The surface covered by this nanobody centred on a helix of its target, a DUF3081 family protein from Catenovulum. The helix presented charged side chains around a tyrosine, with loops and strands on either side.

Target sequence: MKNTLDSKYIYRIFSFIVEKGEKTPEGHVLNGLTAVEYQDGYIIEISDHKVTLTLGFHQSYQLDYKNQLELDDFMMKIEQISRDFKSTK

Starting nanobody: EVQLVESGGGLVRAGGSLRLSCAASLRFSFDDDLAVGWFRQDPGKEREFVAAIRWVGGSTSYPDSVKGRFTISKDNARNAVYLQMNNLKPEDTAVYYCAVAEFYSRRAEDYDYWGQGTQVTVSS

Backbone model:
Amino acid sequence: MKNTLDSKYIYRIFSFIVEKGEKTPEGHVLNGLTAVEYQDGYIIEISDHKVTLTLGFHQSYQLDYKNQLELDDFMMKIEQISRDFKSTK
Amino acid sequence: EVQLVESGGGLVRAGGSLRLSCAASLRFSFDDDLAVGWFRQDPGKEREFVAAIRWVGGSTSYPDSVKGRFTISKDNARNAVYLQMNNLKPEDTAVYYCAVAEFYSRRAEDYDYWGQGTQVTVSS
């Protein structure tokens, strides 16, 4: 459960997309995920056109999705990005 | 463990400049995706993001409150990070901390190692 989503993991995914992804007018794009920030970086969003993950104040996050199949697909894209995280020593 | 030591703080008149330095005990490597950040804090308040630099790649980020006035930079040979602070205002008065995280973040809670801080005081 905690290895699935928490605020630090979400922000790390966001940070990776911003660093490695392609800059576009909407944000940065990597692996079908678009990363956007608001309010000078205090609120961030990651979306694949169907599912939106928002991380806001107080380490709270929200998922906006229509059905489990779309959420599962979104989470697979997220997990693919996490496989490129470098190990800490 | 990384040990961080800030220096360069002091008293300066409004409109003046200061350059803060942050020296690290461990040498950063090309394999690290780490970021170095500067935060500042008034007594009784939470730490405020001031600047960050990704060690590999060197990209930087700033909040609107300091953009155009502050510049973060690094020196690989000295294993150091700097914060050039120009056109200082009284509201910039704070204790300034450098910090290190495994990845870029504007959130203080994502930073794992912190220096003890250096005082910057800007008089009108």

Residues are numbered sequentially along each chain, not by an antibody scheme. All structures and binding effects here came from computation, not experiment. Each round mutated the incumbent, the best design up to that point. Mutations always belong to the nanobody, and the residues they contact to the target.

## Round 1

The mutations were Asp32→Asn in CDR1, Arg54→Asn in CDR2 and Arg106→Ile in CDR3. Asp32 had no steady partner, while Arg54 formed a salt bridge with Glu19 and Arg106 with Asp40. The resulting interface was predicted to be more stable, and the variant became the incumbent.

Ile106 lay against Gly41 and Tyr42, Asn32 grazed Glu19, Lys20 and Lys86, and Asn54 made no lasting contact. Nonpolar packing may have outweighed the lost salt bridges, which are often worth little when exposed to water.

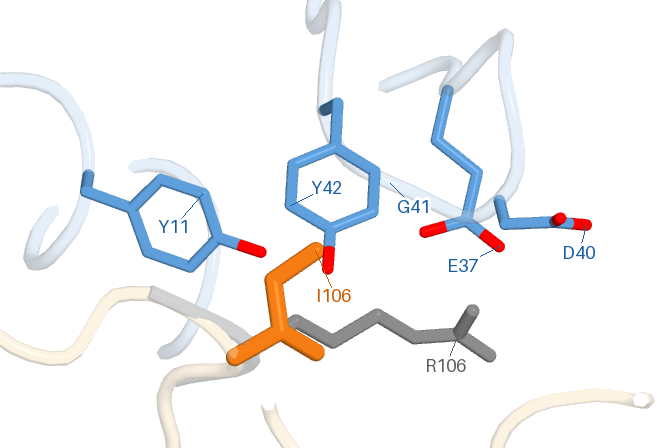
Arg106→Ile beside Asp40, Gly41 and Tyr42, with the old side chain gray, the new one orange and target residues blue. The close-ups each come from a single predicted structure, whose polar contacts are dashed; only those that persist from model to model count as bonds in the text.

## Round 2

Asp31→Ala and Asp33→Tyr in CDR1 accompanied Phe103→Tyr in CDR3. Asp31 had brushed Lys86 and Ser87, Asp33 sat near the like-charged Glu19, and Phe103 nestled against Lys8, Tyr11 and Arg12. By the model's reckoning, the variant bound far more weakly than the incumbent.

No reliable complex emerged. The added hydroxyl at 103 may have fitted poorly, though the CDR1 changes could equally have been responsible.

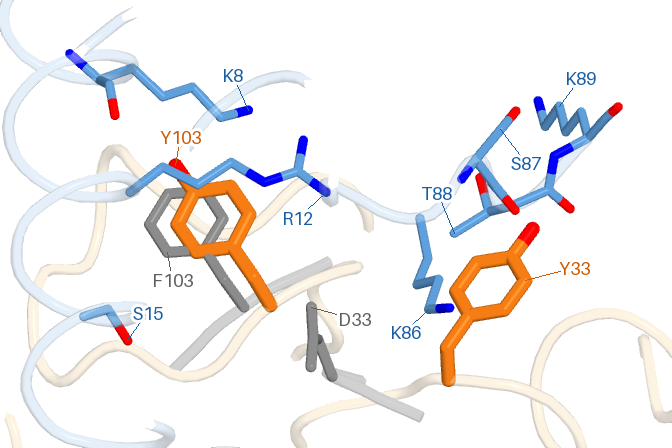
Phe103→Tyr and Asp33→Tyr, overlaid on the incumbent's pose near Lys8, Arg12 and Lys86.

## Round 3

Tyr104→His and Ser105→Thr altered neighbours in CDR3. Tyr104 had hydrogen-bonded through its backbone to Ser15, and Ser105 rested on Tyr11. This variant was a keeper, predicted to bind better.

Both contacts survived, as suits a backbone bond and a conservative substitution. The nanobody's Ser59 gained a hydrogen bond to Glu19, and its Asp33 no longer crowded that charge, suggesting a subtle resettling of the interface.

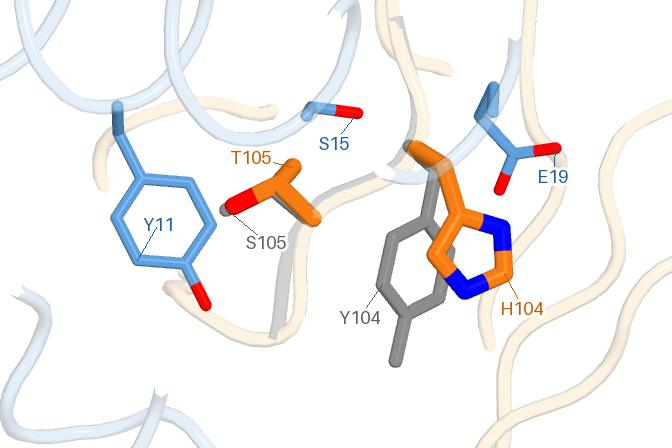
Tyr104→His and Ser105→Thr beside Tyr11, Ser15 and Glu19.

## Round 4

Ser59→Met in CDR2 joined Ile106→Ser and Arg107→Ser. Ser59 had bonded to Glu19, and Ile106 covered Gly41 and Tyr42. Arg107, in CDR3, hydrogen-bonded to Ser7 and leaned on Tyr11. The computed interface was far less stable.

The nanobody could not be placed with confidence. Two small serines probably left much of the CDR3 contact surface unfilled.

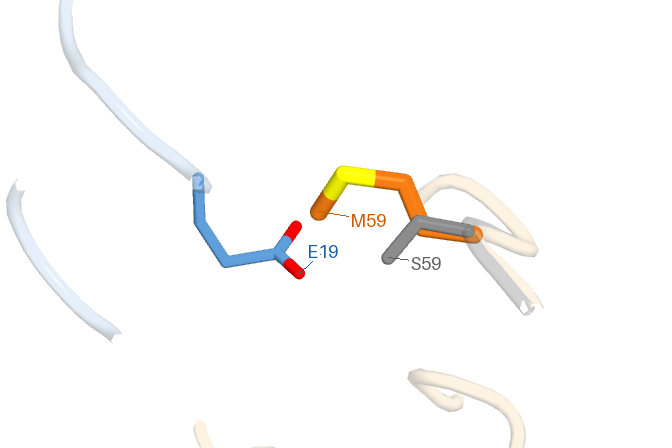
Ser59→Met near Glu19, overlaid on the incumbent's pose.

## Round 5

Asp31→Gln, Asn54→Lys and Glu102→Thr touched all three CDRs. Asp31 and Asn54 had only skimmed Lys86 and Glu19, respectively, whereas Glu102 formed a salt bridge with Arg12. The model judged this a much weaker binder.

Its position was unresolved. Threonine cannot balance the charge of Arg12, one plausible cause among the three.

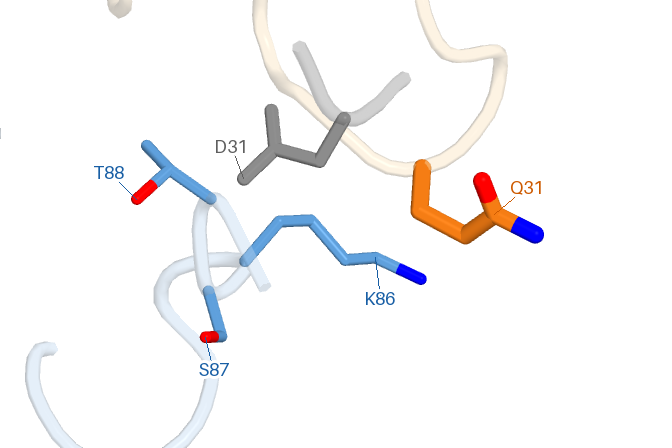
Asp31→Gln near Lys86, Ser87 and Thr88, overlaid on the incumbent's pose.

## Round 6

CDR3 received His104→Ser, Arg107→Ile and Glu109→His. His104 had held Ser15 through its backbone, Arg107 engaged Ser7 and Tyr11, and Glu109 just reached Gln59. The variant was dropped, with far poorer predicted binding.

No dependable pose was found. Suspicion fell on position 107, since an isoleucine side chain offers no hydrogen bonds.

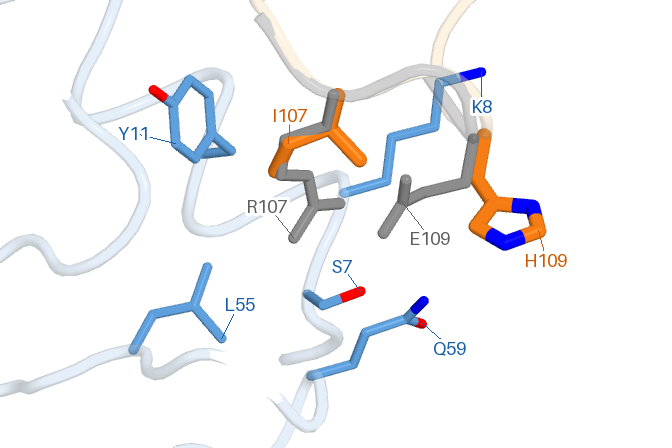
Arg107→Ile and Glu109→His near Ser7, Tyr11 and Gln59, overlaid on the incumbent's pose.

## Round 7

Asn54→Asp came with Ile106→Arg and Arg107→Leu. Asn54 had bordered Glu19, Ile106 lay on Gly41 and Tyr42, and Arg107 on Ser7 and Tyr11. Modelled stability of the interface fell sharply.

The binding mode was uncertain. Arginine at 106 had been tolerated in the starting design, making the loss of Arg107, or a new acid beside Glu19, likelier explanations for so large a fall.

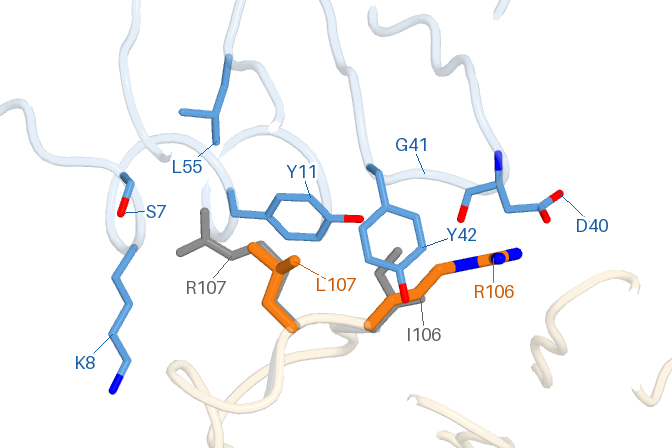
Arg107→Leu and Ile106→Arg near Ser7, Tyr11 and Tyr42, overlaid on the incumbent's pose.

## Round 8

The mutations were Leu34→Ile in CDR1, Ser59→Arg and Glu109→Met. Leu34 had no steady target contact, Ser59 hydrogen-bonded to Glu19, and Glu109 grazed Gln59. The model rated the variant a stronger binder, and it became the incumbent.

Arg59 formed a salt bridge with Glu19 and lay against Val18, while Met109 settled on Gln59. Ile34 stayed off the interface. Arginine probably suited its site because it combines a charged tip with a nonpolar stem, though its contribution was not isolated.

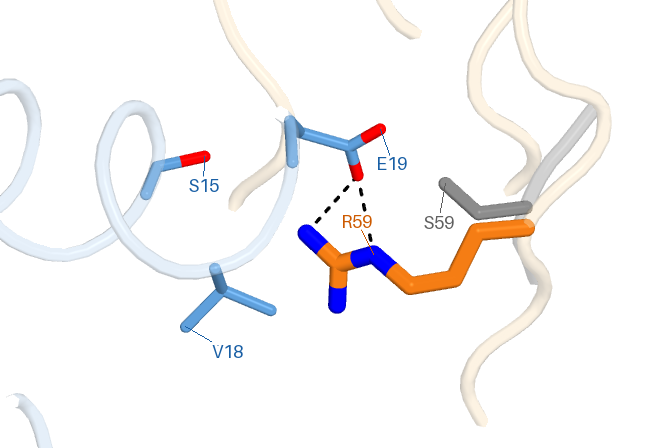
Ser59→Arg beside Ser15, Val18 and Glu19.

## Round 9

Asn54→Arg was paired with Glu102→Asp. Asn54 now rested on Glu19, and Glu102 still bridged to Arg12. The variant was set aside, predicted to bind worse.

Arg54 regained its salt bridge with Glu19 but approached the positive Lys20, and Arg59 lost its contact with Val18. Asp102 scarcely reached Arg12. The shorter acid and the gathering of positive charges may both have cost something.

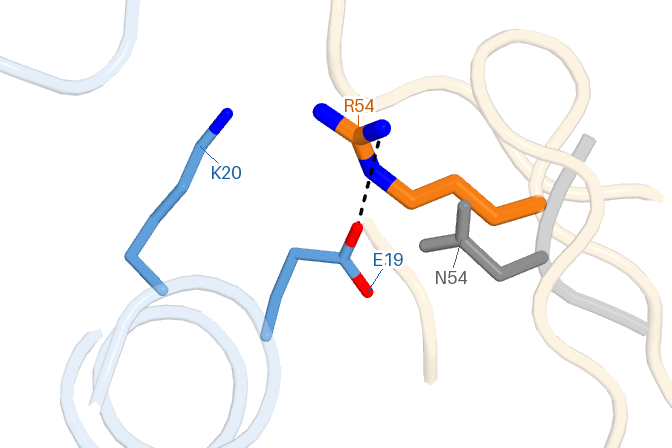
Asn54→Arg beside Glu19 and Lys20.

## Round 10

Glu102→Thr, Phe103→Glu and Thr105→Pro all lay in CDR3. The old residues had supplied the Arg12 salt bridge and packing around Lys8, Tyr11 and Arg12. The interface was expected to be much less stable.

No convincing pose remained. Glutamate was presumably a poor substitute for the aromatic ring, and proline may have distorted the loop.

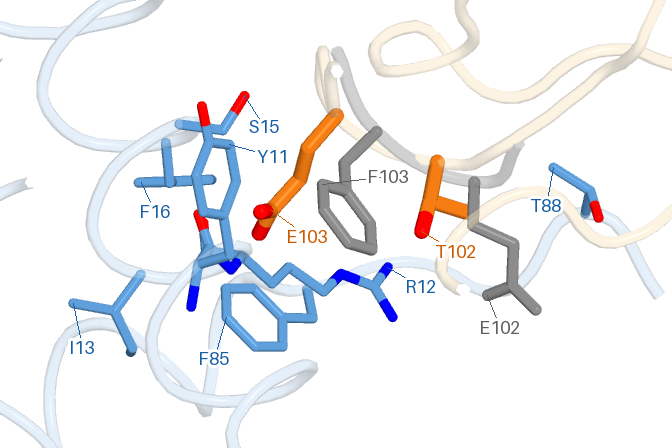
Phe103→Glu and Glu102→Thr near Tyr11 and Arg12, overlaid on the incumbent's pose.

## Round 11

Phe103→Asp, Met109→His and Asp110→Gln also changed CDR3. Phe103 had sat among Lys8, Tyr11 and Arg12, Met109 on Gln59, and Asp110 at the fringe of Lys8 and Tyr11. In the model, this was a far weaker binder.

Its placement was unreliable. Despite the positive charges nearby, position 103 seemed to need a broad nonpolar face more than an acid.

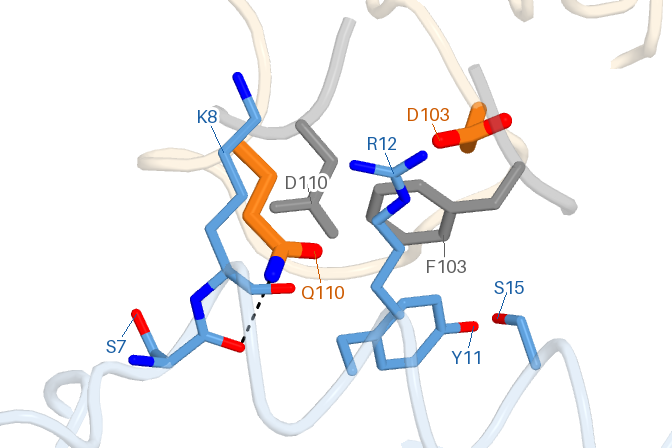
Phe103→Asp and Asp110→Gln near Lys8, Tyr11 and Arg12.

## Round 12

Thr105→Val and Arg107→Asn changed two residues that touched Tyr11, with Arg107 also bonding to the backbone of Ser7. The variant was discarded, its computed binding far worse.

No trustworthy complex formed. Valine keeps the shape of threonine, so the short reach of asparagine was the likelier problem, although the lost hydroxyl could have mattered.

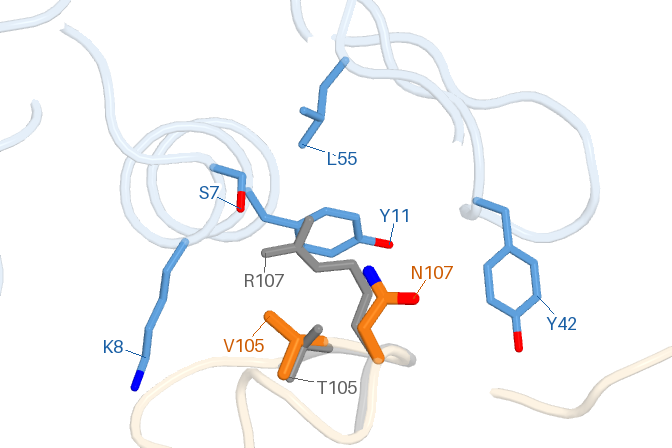
Arg107→Asn and Thr105→Val near Ser7 and Tyr11, overlaid on the incumbent's pose.

## Round 13

Ile106→Glu was combined with Asp112→Gly and Tyr113→Pro, late in CDR3. Ile106 had covered Gly41 and Tyr42, Asp112 formed a salt bridge with Lys8, and Tyr113 had no steady partner. The predicted interface was greatly destabilised.

The pose was left in doubt. Glu106 would bring negative charge toward Asp40, while glycine and proline could have reshaped the base of the loop.

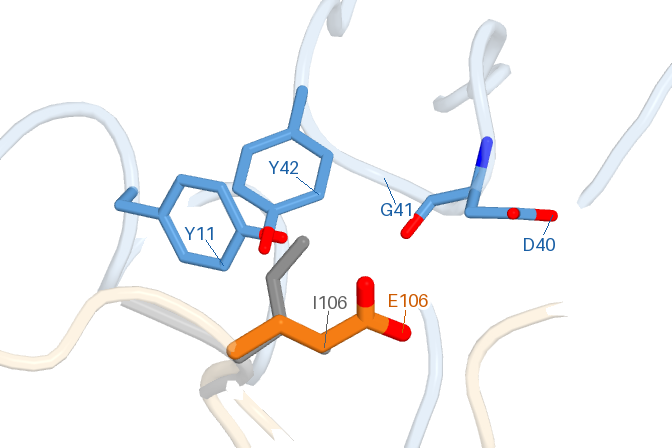
Ile106→Glu near Asp40, Gly41 and Tyr42, overlaid on the incumbent's pose.

## Round 14

The mutations were Asn32→Tyr, Thr105→Tyr and Arg107→Lys. Asn32 had rested on Thr88, Thr105 on Tyr11, and Arg107 on Ser7 and Tyr11. The model reckoned the variant much weaker than the incumbent.

It yielded no clear binding mode. Lysine keeps the charge of arginine but lacks its flat guanidinium group, and either tyrosine may have been too bulky.

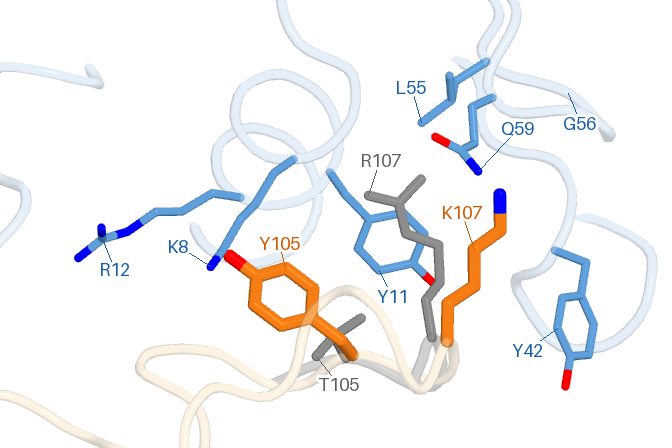
Arg107→Lys and Thr105→Tyr near Lys8, Tyr11 and Tyr42, overlaid on the incumbent's pose.

## Round 15

Asp31→Gln and Asp110→His replaced two peripheral acids, the first lightly touching Lys86 and the second Lys8 and Tyr11. The variant was dropped, as it was predicted to bind far worse.

His110 pressed against Lys8 and Tyr11, and Gln31 only skimmed Lys86, Ser87 and Thr88. Arg107 left Ser7 for Leu55 and the backbone of Tyr42. Asn54 lost its contact with Glu19, which Asp33 approached again. The histidine may have displaced Arg107, and removing acids near lysines may have added to the loss.

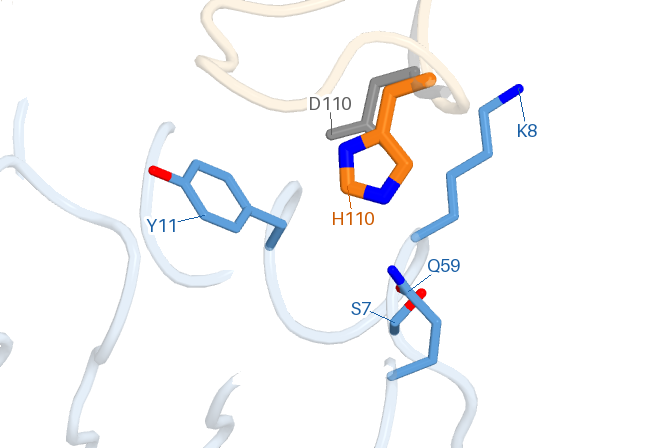
Asp110→His beside Ser7, Lys8 and Tyr11.

## Round 16

Thr105→Ser accompanied Asp112→Ala. Thr105 had lain on Tyr11, and Asp112 paired with Lys8. The modelled interface was far less stable.

No firm pose was obtained. Serine had served at 105 in earlier designs, which pointed to the loss of Asp112 as the main cause.

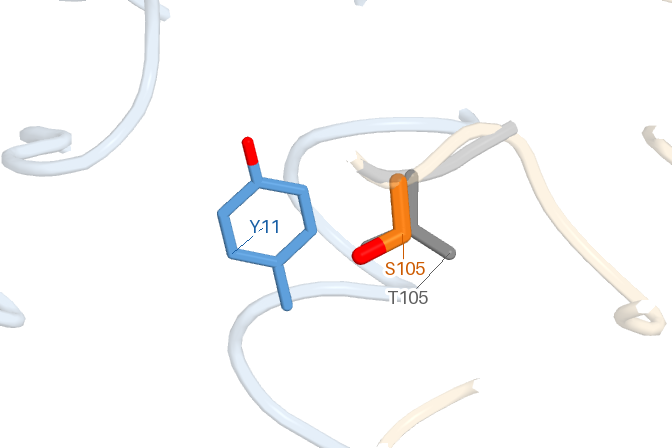
Thr105→Ser near Tyr11, overlaid on the incumbent's pose.

## Round 17

Asp31→Glu, Arg59→Leu and Thr105→Pro were made together. Asp31 had brushed Lys86, Arg59 engaged Val18 and Glu19, and Thr105 touched Tyr11. By the model's estimate, the variant was a far weaker binder.

Its orientation could not be established. Leucine might suit Val18 but cannot pair with Glu19, and proline again risked bending CDR3.

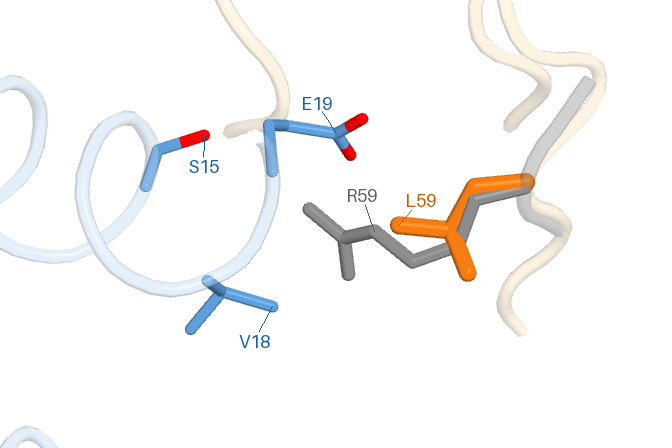
Arg59→Leu near Val18 and Glu19, overlaid on the incumbent's pose.

## What the predictions favoured

The best design came from round 8 and carried Asp32→Asn, Leu34→Ile, Arg54→Asn, Ser59→Arg, Tyr104→His, Ser105→Thr, Arg106→Ile and Glu109→Met. It was predicted to bind far better than the starting nanobody, with moderate confidence in the interface.

Final sequence: EVQLVESGGGLVRAGGSLRLSCAASLRFSFDNDIAVGWFRQDPGKEREFVAAINWVGGRTSYPDSVKGRFTISKDNARNAVYLQMNNLKPEDTAVYYCAVAEFHTIRAMDYDYWGQGTQVTVSS

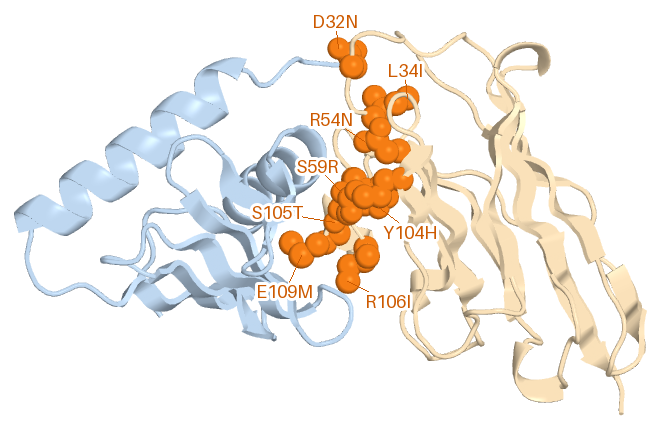
The final complex, with the target pale blue, the nanobody pale orange and side chains that differ from the start as orange spheres.

Because mutations always came in groups, preferences at single positions remained inferences. CDR3 carried most of the interface. The predictions favoured phenylalanine at 103 against the target's Lys8, Tyr11 and Arg12, a small hydroxyl-bearing residue at 105 on Tyr11, and arginine at 107 reaching Ser7. Around these, the nanobody's Glu102 and Asp112 paired with Arg12 and Lys8, and the backbone of His104 held Ser15.

At the margins, the predictions favoured nonpolar side chains at 106, against Gly41 and Tyr42, and at 109, against Gln59. The target's Val18 and Glu19 were best met by arginine at 59 with a neutral residue at 54. Changes to avoid included replacing Phe103 or Arg107, even conservatively, shortening or neutralising the CDR3 acids that faced Lys8 and Arg12, and putting proline or a bulky ring at 105.